# Editing a nanobody against plastocyanin

The target is a plastocyanin from Isosphaeraceae, a member of a family of small copper-binding electron carriers.

Target sequence: MKYLFLFPAACVLILVGSPRGSAAEQNGDNPSETKAITVTAKSLSFDPKKLEVHVGDTVVWTNQARTKHTATSDDEGKTFDTNEIAPGKSSKSVKFEREGEFRYHCKVHGKTMSGTIVVKARAK

Starting nanobody: EVQLVESGGGQVETGGSLRLSCQASGSVSSIEQMAWFRQRPGKEREFVATILVREGETTYGSSVKGRFTISRDNAKSTVYLQMNSLKPEDTAVYYCYAGNLKSESWGQGTQVTVSS

Backbone model:
């Protein structure tokens, strides 16, 4: 069973450095475990609506609709805002650097077009 | 599969009112959101209004907020668009939309013409 973290509005001072989870060991030659994940913006929905990622992962929104979209965090975009994504285009990459549950919406279509990014500690 | 049939379009004078209807049939229990879009002459299709089927929450395009109202009849799988204070700029083909996370359905459209 996946539980949502309910730690809203935590300060984002855990920037830059390393994507540390509860790592017991570190190896300098290991490949990066971070991932780049795509969310699809459809006409009035994000697919997936809820996305689970880990600290250090990046997310890109690809607009497959005929109207413009944004992916704007529900704190008036303070945590992240892709700005306008034209039809057929992709957003800039958004890096998630702290655990938490980050709700977002499209500014063009309002909160009826919404999603959630759940960021978990990196496990080994 | 969901089929959508619009009705209620027509010609009206500036300042008038019209009510559009869209009836859904087929796999209607799968619908999570219904909406209206429009395409004005020479323009791209644009968002007008939407309603979440289960929650009832609505959102409006900025050019219609305060003048148009979206509503639905749960018993009939029907969504309405009440259009008041119509302007020539509202002249368009109005399209019904129904969707969920995986699929989208569109109606064939109904013409609304607002004369000066």
């Amino acid at each position: 069973m996946k539980y949502l973290f309910l730690f809203p509005a935590a300060c984002v001072l855990i920037l830059v450095g390393s994507p540390r989870g509860s790592a017991a060991e570190q190896n300098g030659d290991n490949p990066s475990e971070t991932k780049a994940i795509t969310v699809t913006a459809k006409s009035l929905s994000f697919d997936p609506k809820k996305l689970e990622v880990h600290v250090g992962d990046t997310v890109v929104w690809t607009n497959q609709a005929r109207t413009k979209h944004t992916a704007t965090s529900d704190d008036e975009g303070k945590t992240f805002d892709t700005n306008e994504i034209a039809p057929g285009k992709s957003s800039k990459s958004v890096k998630f650097e702290r655990e938490g549950e980050f709700r977002y919406h499209c500014k063009v279509h309002g909160k009826t077009m919404s999603g959630t990014i759940v960021v978990k500690a990196r496990a080994k | 599969e969901v089929q959508l049939v619009e009705s209620g379009g027509g010609q009206v004078e500036t300042g008038g009112s019209l009510r559009l209807s869209c009836q859904a049939s087929g796999s209607v229990s799968s619908i999570e959101q219904m909406a209206w879009f429009r395409q004005r002459p020479g323009k791209e299709r644009e968002f007008v209004a939407t309603i979440l089927v289960r929650e009832g929450e609505t959102t409006y395009g900025s050019s219609v907020k305060g003048r148009f109202t979206i509503s639905r009849d749960n018993a009939k799988s029907t969504v309405y668009l009440q259009m008041n204070s119509l302007k020539p700029e509202d002249t368009a083909v109005y399209y019904c939309y129904a969707g969920n996370l995986k699929s989208e359905s569109w109606g064939q459209g109904t013409q609304v013409t607002v004369s000066s």

The site is made of target loops, chiefly Lys42 to Asp47, Arg66 and Thr67, and Lys107 to Thr112. The nanobody meets it with its three CDRs and the framework residues Phe37, Arg45 and Phe47. Numbering runs sequentially along each chain, not by an antibody scheme.

Every structure and binding outcome here is computed, not measured. Each trial edits the baseline, the best design so far, and is compared with it. Edited residues always belong to the nanobody.

## Trial 1: Thr59→Ser + Glu104→Gly

In CDR2, Thr59 touches target His109 and hydrogen-bonds to Thr112. In CDR3, Glu104 hydrogen-bonds to both the backbone and side chain of target Ser43. Predicted binding is much weaker, and no reliable pose emerges. Serine keeps a hydroxyl while glycine discards the whole carboxylate, so I suspect position 104 first.

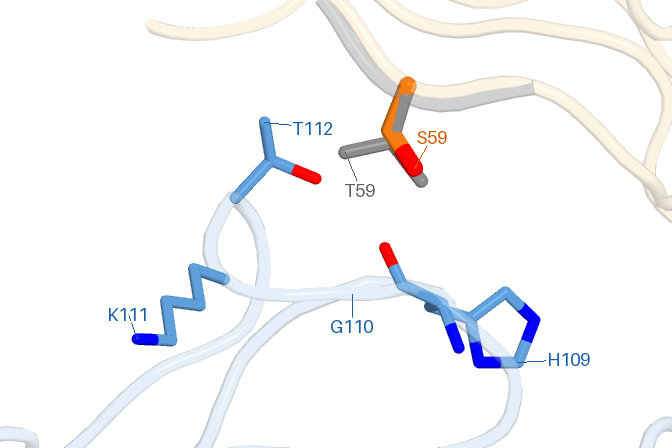
Thr59→Ser overlaid on the baseline pose near target His109 and Thr112, with the old side chain gray, the new one orange and target residues blue. Throughout, dashed lines are the polar contacts of just the one model drawn; the text counts only contacts that most of the models share.

## Trial 2: Gln33→Gly + Thr59→Phe

Gln33 in CDR1 lies against target Leu44 and hydrogen-bonds to its backbone, while Thr59 bonds to target Thr112. The pair gives weaker predicted binding, without a dependable pose. Neither new side chain can form a hydrogen bond, which may be the cost.

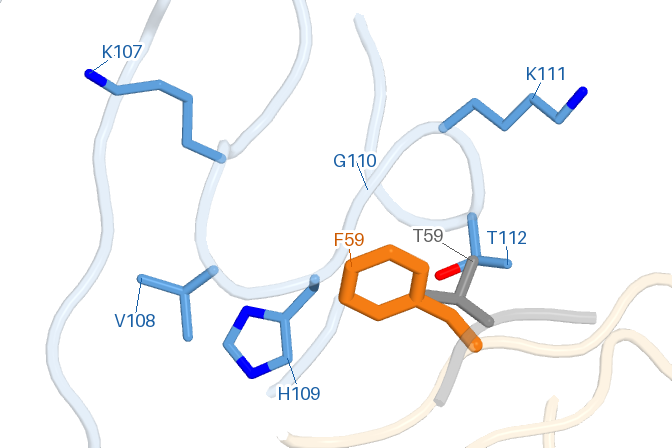
Thr59→Phe beside target Lys107 through Thr112.

## Trial 3: Leu52→Ala + Ser103→Ile

Leu52 in CDR2 rests on target Thr112; Ser103 in CDR3 has no consistent partner. Predicted binding weakens and the placement becomes uncertain. Alanine may be too short to cover Thr112, though isoleucine could also disturb CDR3.

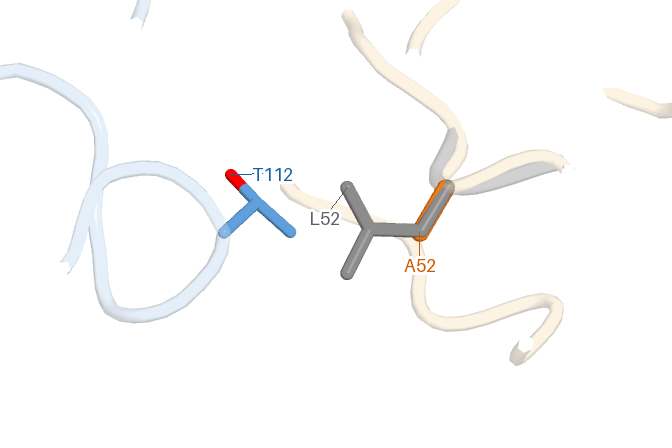
Leu52→Ala overlaid on the baseline pose at target Thr112.

## Trial 4: Tyr97→Phe + Ser103→Thr

Tyr97, at the base of CDR3, presses against target Ser43 and Leu44, and Ser103 makes no lasting contact. Predicted binding is stronger, and both edits enter the baseline. Phe97 keeps the same partners, while Thr103 grazes target Lys42. Shedding a hydroxyl beside a leucine plausibly helps, but the contacts change too little to explain the gain.

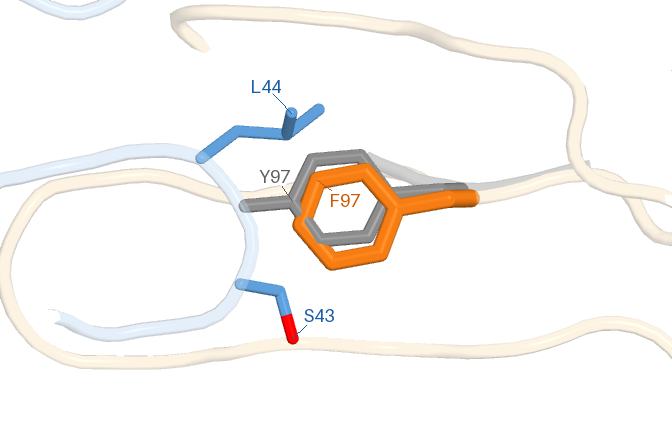
Tyr97→Phe against target Ser43 and Leu44.

## Trial 5: Gln33→Trp + Leu101→Tyr

Gln33 holds the backbone of target Leu44, and Leu101 in CDR3 makes a main-chain hydrogen bond to target Lys42. With these two aromatics, predicted binding is far weaker. There is no trustworthy pose to inspect, but tryptophan probably cannot reproduce the glutamine's bond, and either ring could crowd the loop.

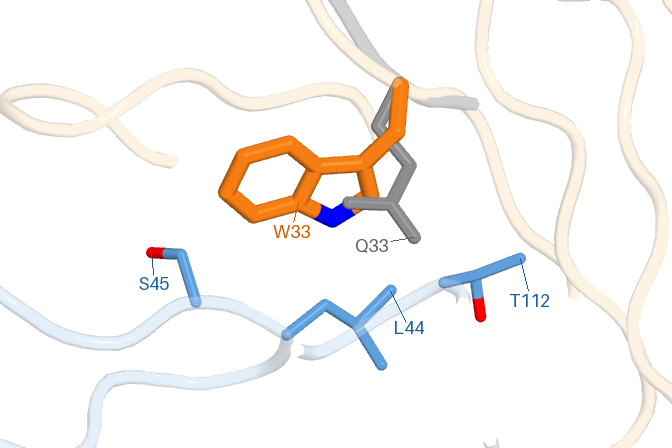
Gln33→Trp overlaid on the baseline pose near target Leu44, Ser45 and Thr112.

## Trial 6: Gln33→Phe + Asn100→Asp

Gln33 bonds to target Leu44, whereas Asn100 in CDR3 only brushes target Lys42 and Ser45. Predicted binding falls sharply, with no settled pose. Losing the Gln33 amide is again a likely cause, and the new charge may sit poorly near a loop carrying target Asp47.

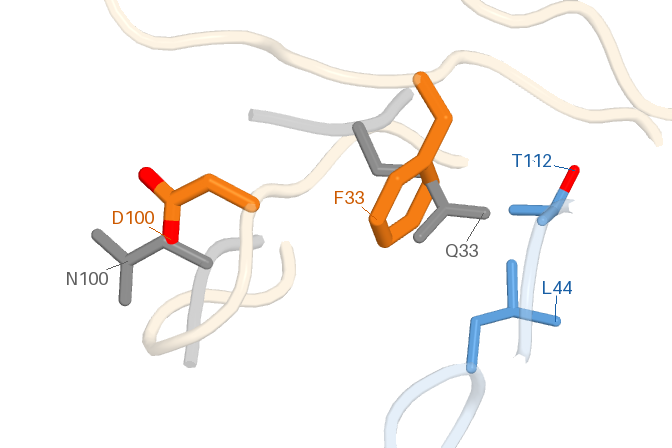
Gln33→Phe + Asn100→Asp, with target Leu44 and Thr112.

## Trial 7: Thr50→Trp + Thr59→Gln

Both CDR2 threonines touch target Thr112, and Thr59 hydrogen-bonds to it and to the backbone of target His109. The result is much weaker predicted binding and an unresolved placement. Tryptophan may be too large for the space beside Thr112, although the glutamine could share the blame.

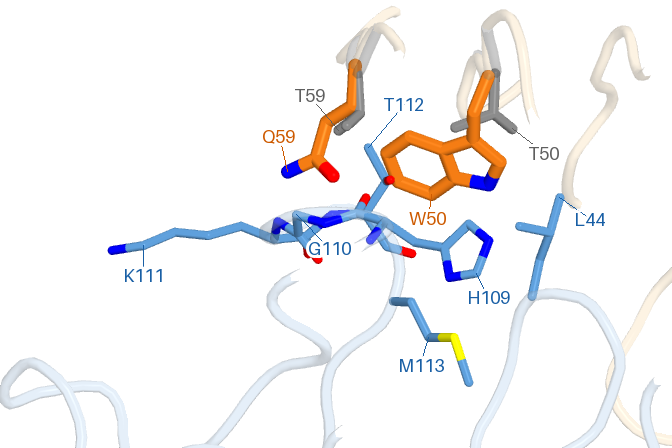
Thr50→Trp + Thr59→Gln overlaid on the baseline pose near target Leu44 and His109 through Met113.

## Trial 8: Gln33→Met + Phe97→Trp

Gln33 and Phe97 both touch target Leu44, with Phe97 also covering Ser43. Predicted binding is weaker. Met33 reaches target Leu44 and Thr112 but makes no hydrogen bond, and Trp97 keeps the old ring's partners. Framework Glu44 picks up target Pro87, while the nanobody's Glu57 loses Thr112 and Thr59 loses His109. The added bulk seems to nudge CDR2 out of place.

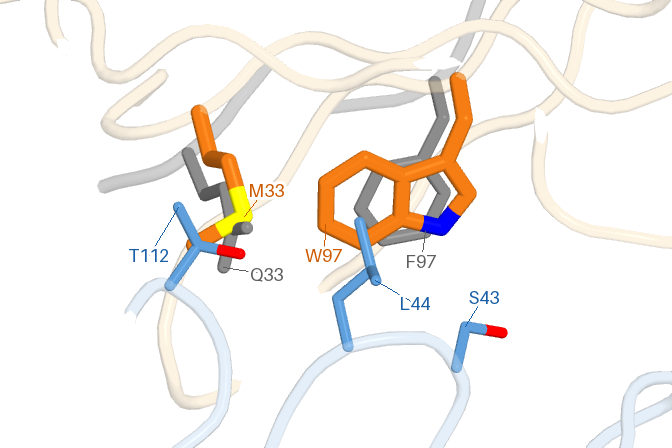
Gln33→Met + Phe97→Trp around target Ser43, Leu44 and Thr112.

## Trial 9: Thr58→Asn + Phe97→Ile

Thr58 in CDR2 skims target Thr112, and Phe97 spans target Ser43 and Leu44. Here predicted binding comes out weaker. Asn58 has no regular partner and Ile97 reaches only Leu44. Gln33 loses its hydrogen bond, Phe47 trades target Leu44 for Val108, and Thr59 packs less well against His109. A flat ring at 97 may help seat its neighbours.

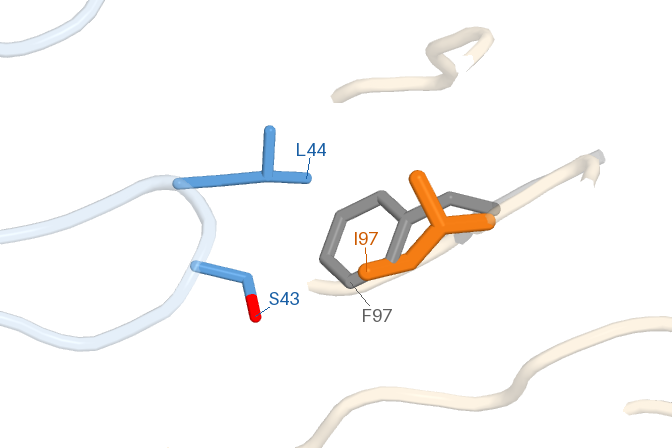
Phe97→Ile beside target Ser43 and Leu44.

## Trial 10: Arg54→Gly + Leu101→Thr

Arg54 in CDR2 has no stable target contact, and Leu101 bonds to target Lys42 through its backbone. Predicted binding is much stronger, so both edits are carried forward. Thr101 keeps that bond and settles against target Asp47. Two salt bridges appear, from nanobody Lys102 to target Asp47 and from nanobody Glu57 to target Lys111.

A smaller, polar residue at 101 probably suits the aspartate better than leucine does. Gly54 makes no contact, but may relax CDR2 or remove repulsion from Lys111; the two effects cannot be separated.

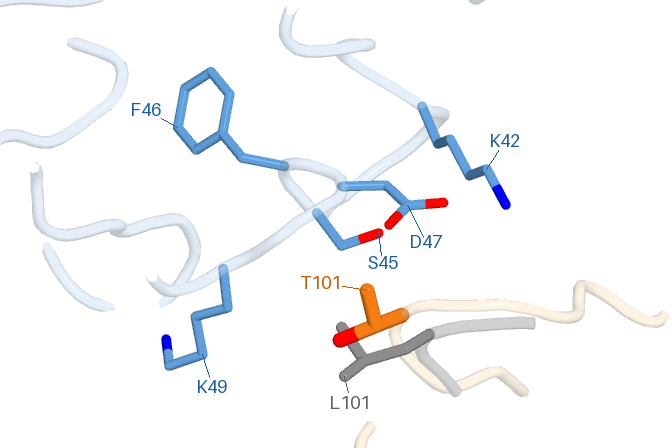
Leu101→Thr among target Lys42, Ser45, Phe46, Asp47 and Lys49.

## Trial 11: Thr58→Ser + Thr59→Ser

Thr58 lightly touches target Thr112, while Thr59 packs against and hydrogen-bonds to both His109 and Thr112. Predicted binding is essentially unchanged, and the baseline stays. Ser58 still grazes Thr112, and Ser59 keeps both bonds, though the His109 packing and Glu57's bridge to Lys111 disappear. Serine is thus tolerated at 59 here, which points toward Glu104→Gly as the trouble in trial 1.

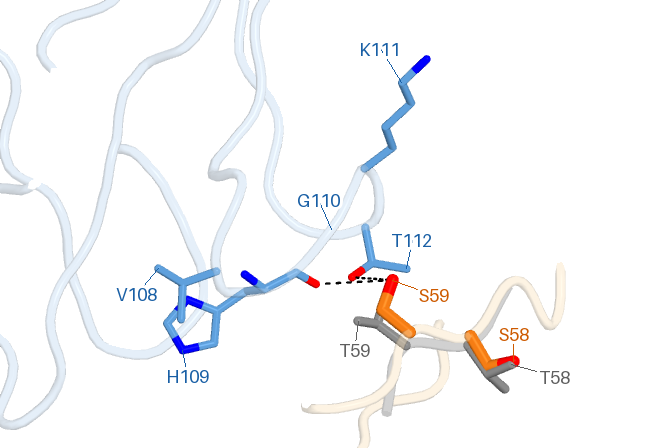
Thr58→Ser + Thr59→Ser along target Val108 through Thr112.

## Trial 12: Ala35→Ser + Glu57→Tyr

Ala35 in CDR1 just reaches target Leu44. Glu57 lies against target Lys111 and Thr112, forming a salt bridge with the lysine. Predicted binding drops steeply, leaving no credible pose. The bridge was dispensable in trial 11, so tyrosine's bulk or a hydroxyl beside Leu44 may matter more than its loss.

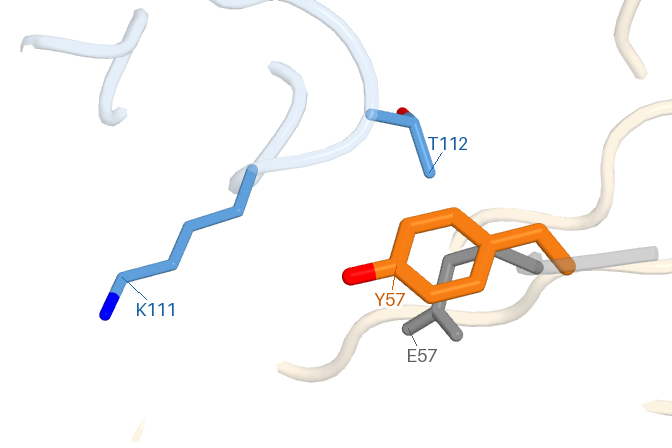
Glu57→Tyr near target Lys111 and Thr112.

## Trial 13: Thr50→Val + Thr59→Tyr

Thr50 rests on target Thr112, and Thr59 hydrogen-bonds to that residue and the His109 backbone. This combination makes predicted binding stronger and becomes the baseline. Val50 touches target Leu44 as well as Thr112, and Tyr59 lies across His109, Gly110 and Thr112. Nanobody Arg45 also comes against target Arg66.

Valine has threonine's shape without the hydroxyl, which should suit Leu44. The broader packing apparently outweighs losing Thr59's hydrogen bonds and the Glu57 salt bridge.

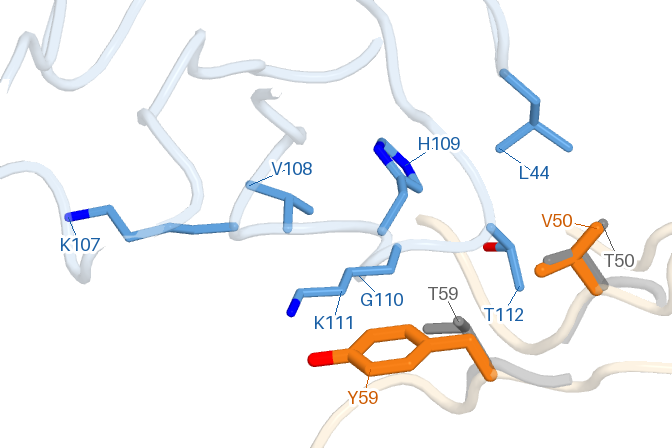
Thr50→Val + Thr59→Tyr with target Leu44 and Lys107 through Thr112.

## Trial 14: Thr58→Gln + Asn100→Gln

Both residues are peripheral, Thr58 brushing target Thr112 and Asn100 brushing target Ser45. Weaker predicted binding follows. Gln58 stays marginal, Gln100 now grazes target Lys42, and Thr101 loses its packing against Asp47. The longer side chain at 100 may shift CDR3, but the evidence is thin.

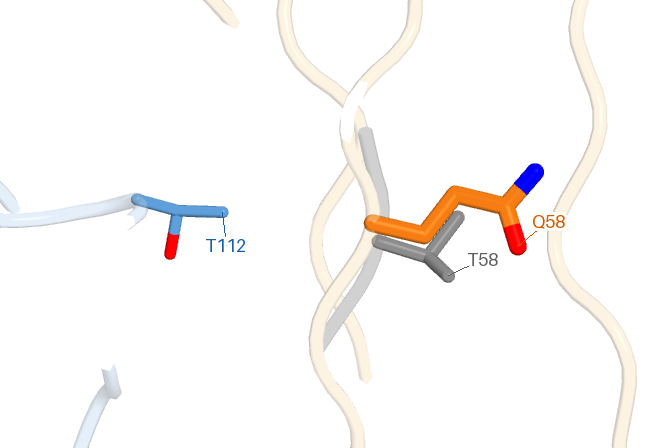
Thr58→Gln near target Thr112.

## Trial 15: Tyr59→Asn + Glu104→Tyr

Tyr59 covers target His109, Gly110 and Thr112, and Glu104 hydrogen-bonds to target Ser43. Predicted binding is far weaker. The nanobody docks differently, with Asn59 touching target Lys42 and bonding to Ser43 and Ser45, and Tyr104 left without a steady partner. Removing contacts on both sides of the site probably frees it to reorient.

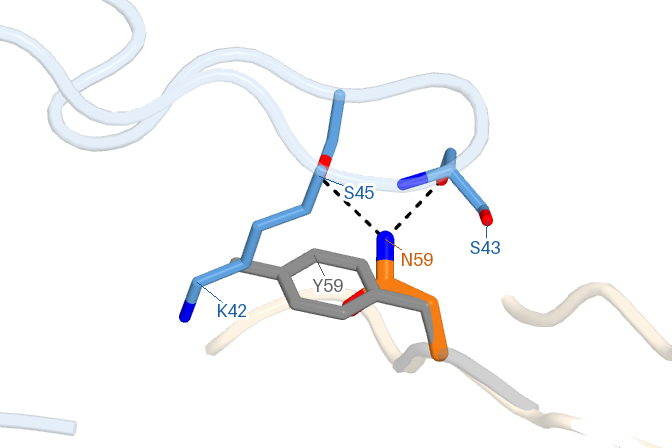
Tyr59→Asn with target Lys42, Ser43 and Ser45, the baseline overlaid on the variant's pose.

## Trial 16: Tyr59→Phe + Lys102→Gly

Tyr59 lies over target His109, Gly110 and Thr112. Lys102 forms a salt bridge with target Asp47 and a backbone bond to Lys42. The edits leave predicted binding much weaker. Phe59 no longer reaches Thr112, Gly102 retains only a glancing contact with Lys42, and Gln33 loses its bond to Leu44. I suspect the lysine most, since more is lost there, though the tyrosine hydroxyl may also count.

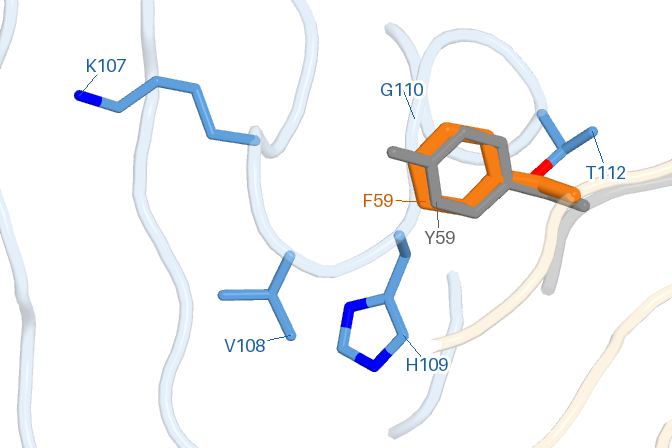
Tyr59→Phe beside target Lys107 through Gly110 and Thr112.

## Trial 17: Ala35→Gly + Leu52→Thr

Ala35 sits at the edge of target Leu44, and Leu52 leans on target Thr112. Predicted binding weakens greatly. Neither replacement holds a contact, and packing is also lost between Gln33 and Leu44 and between Tyr59 and Thr112. Shrinking both side chains likely leaves gaps and loosens their neighbours.

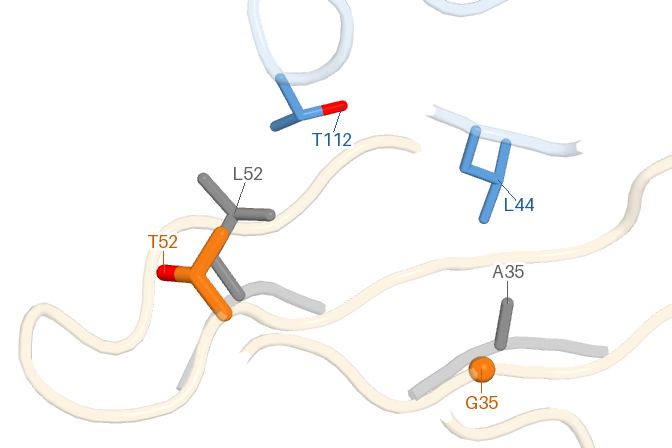
Ala35→Gly + Leu52→Thr with target Leu44 and Thr112.

## Trial 18: Thr58→Ser + Glu104→Met

Thr58 has only slight contact with target Thr112, while Glu104 grips the backbone and hydroxyl of target Ser43. Predicted binding is much weaker, and the pose cannot be trusted. Ser58 was tolerated in trial 11, so the likely cause is methionine's inability to replace the carboxylate's hydrogen bonds.

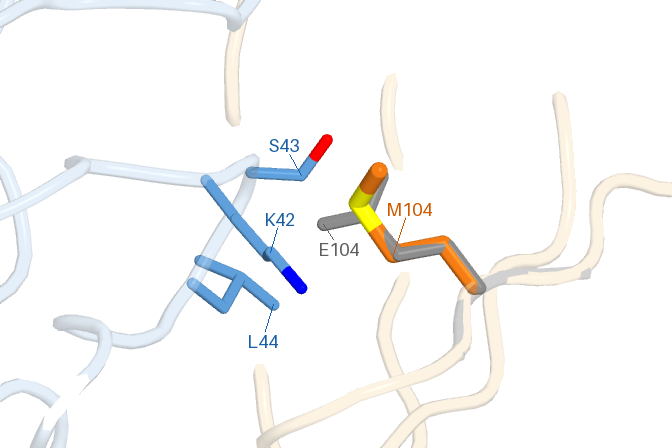
Glu104→Met overlaid on the baseline pose near target Lys42, Ser43 and Leu44.

## Trial 19: Phe97→Pro + Asn100→Phe

Phe97 covers target Ser43 and Leu44, and Asn100 skims target Ser45. Predicted binding suffers heavily, and no convincing complex forms. Proline removes the ring and probably distorts the strand entering CDR3, while phenylalanine at 100 may crowd the loop.

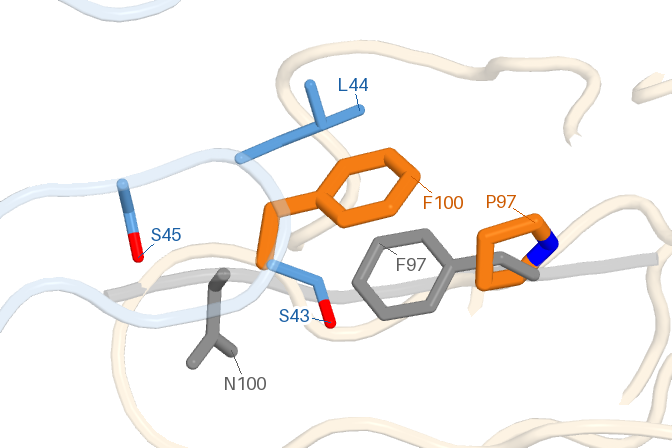
Phe97→Pro + Asn100→Phe by target Ser43, Leu44 and Ser45.

## What the target wants

The best design overall comes from trial 13 and carries Thr50→Val + Arg54→Gly + Thr59→Tyr + Tyr97→Phe + Leu101→Thr + Ser103→Thr. Its interface is modelled with confidence, and its predicted binding is much stronger than the starting nanobody's.

Final sequence: EVQLVESGGGQVETGGSLRLSCQASGSVSSIEQMAWFRQRPGKEREFVAVILVGEGETYYGSSVKGRFTISRDNAKSTVYLQMNSLKPEDTAVYYCFAGNTKTESWGQGTQVTVSS

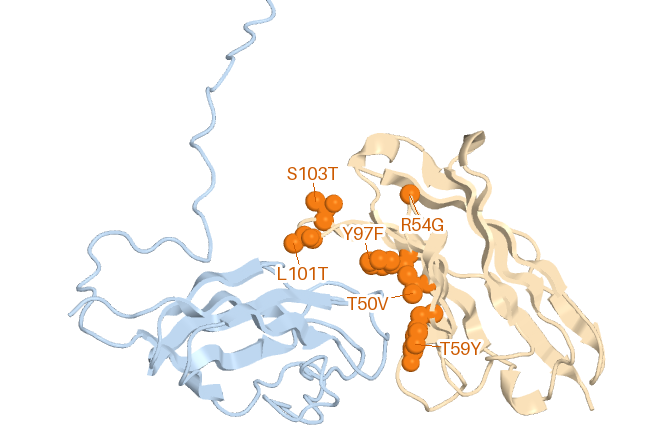
The final complex, with the target pale blue, the nanobody pale orange and side chains that differ from the start as orange spheres.

Since edits came in pairs, single-residue preferences remain inferences. The predictions favor a snug hydrophobic surround for target Leu44, built from nanobody Phe37, Phe47, Val50 and Phe97. Along that target loop they favor precise polar partners: Gln33 for the Leu44 backbone, Glu104 for Ser43, and a small Thr101 with a positive Lys102 for Asp47, both also bonding to Lys42 through their backbones. Across the site, they favor Leu52 on target Thr112 and Tyr59 spread over His109, Gly110 and Thr112, where packing can apparently stand in for hydrogen bonds.

The changes to avoid, by these predictions, are replacing Gln33, Glu104 or Lys102, shortening Leu52, altering Ala35, putting large rings at 50, 57 or 101, and exchanging Phe97 for tryptophan, isoleucine or proline. No variant that changes Thr58 or Asn100 improves predicted binding.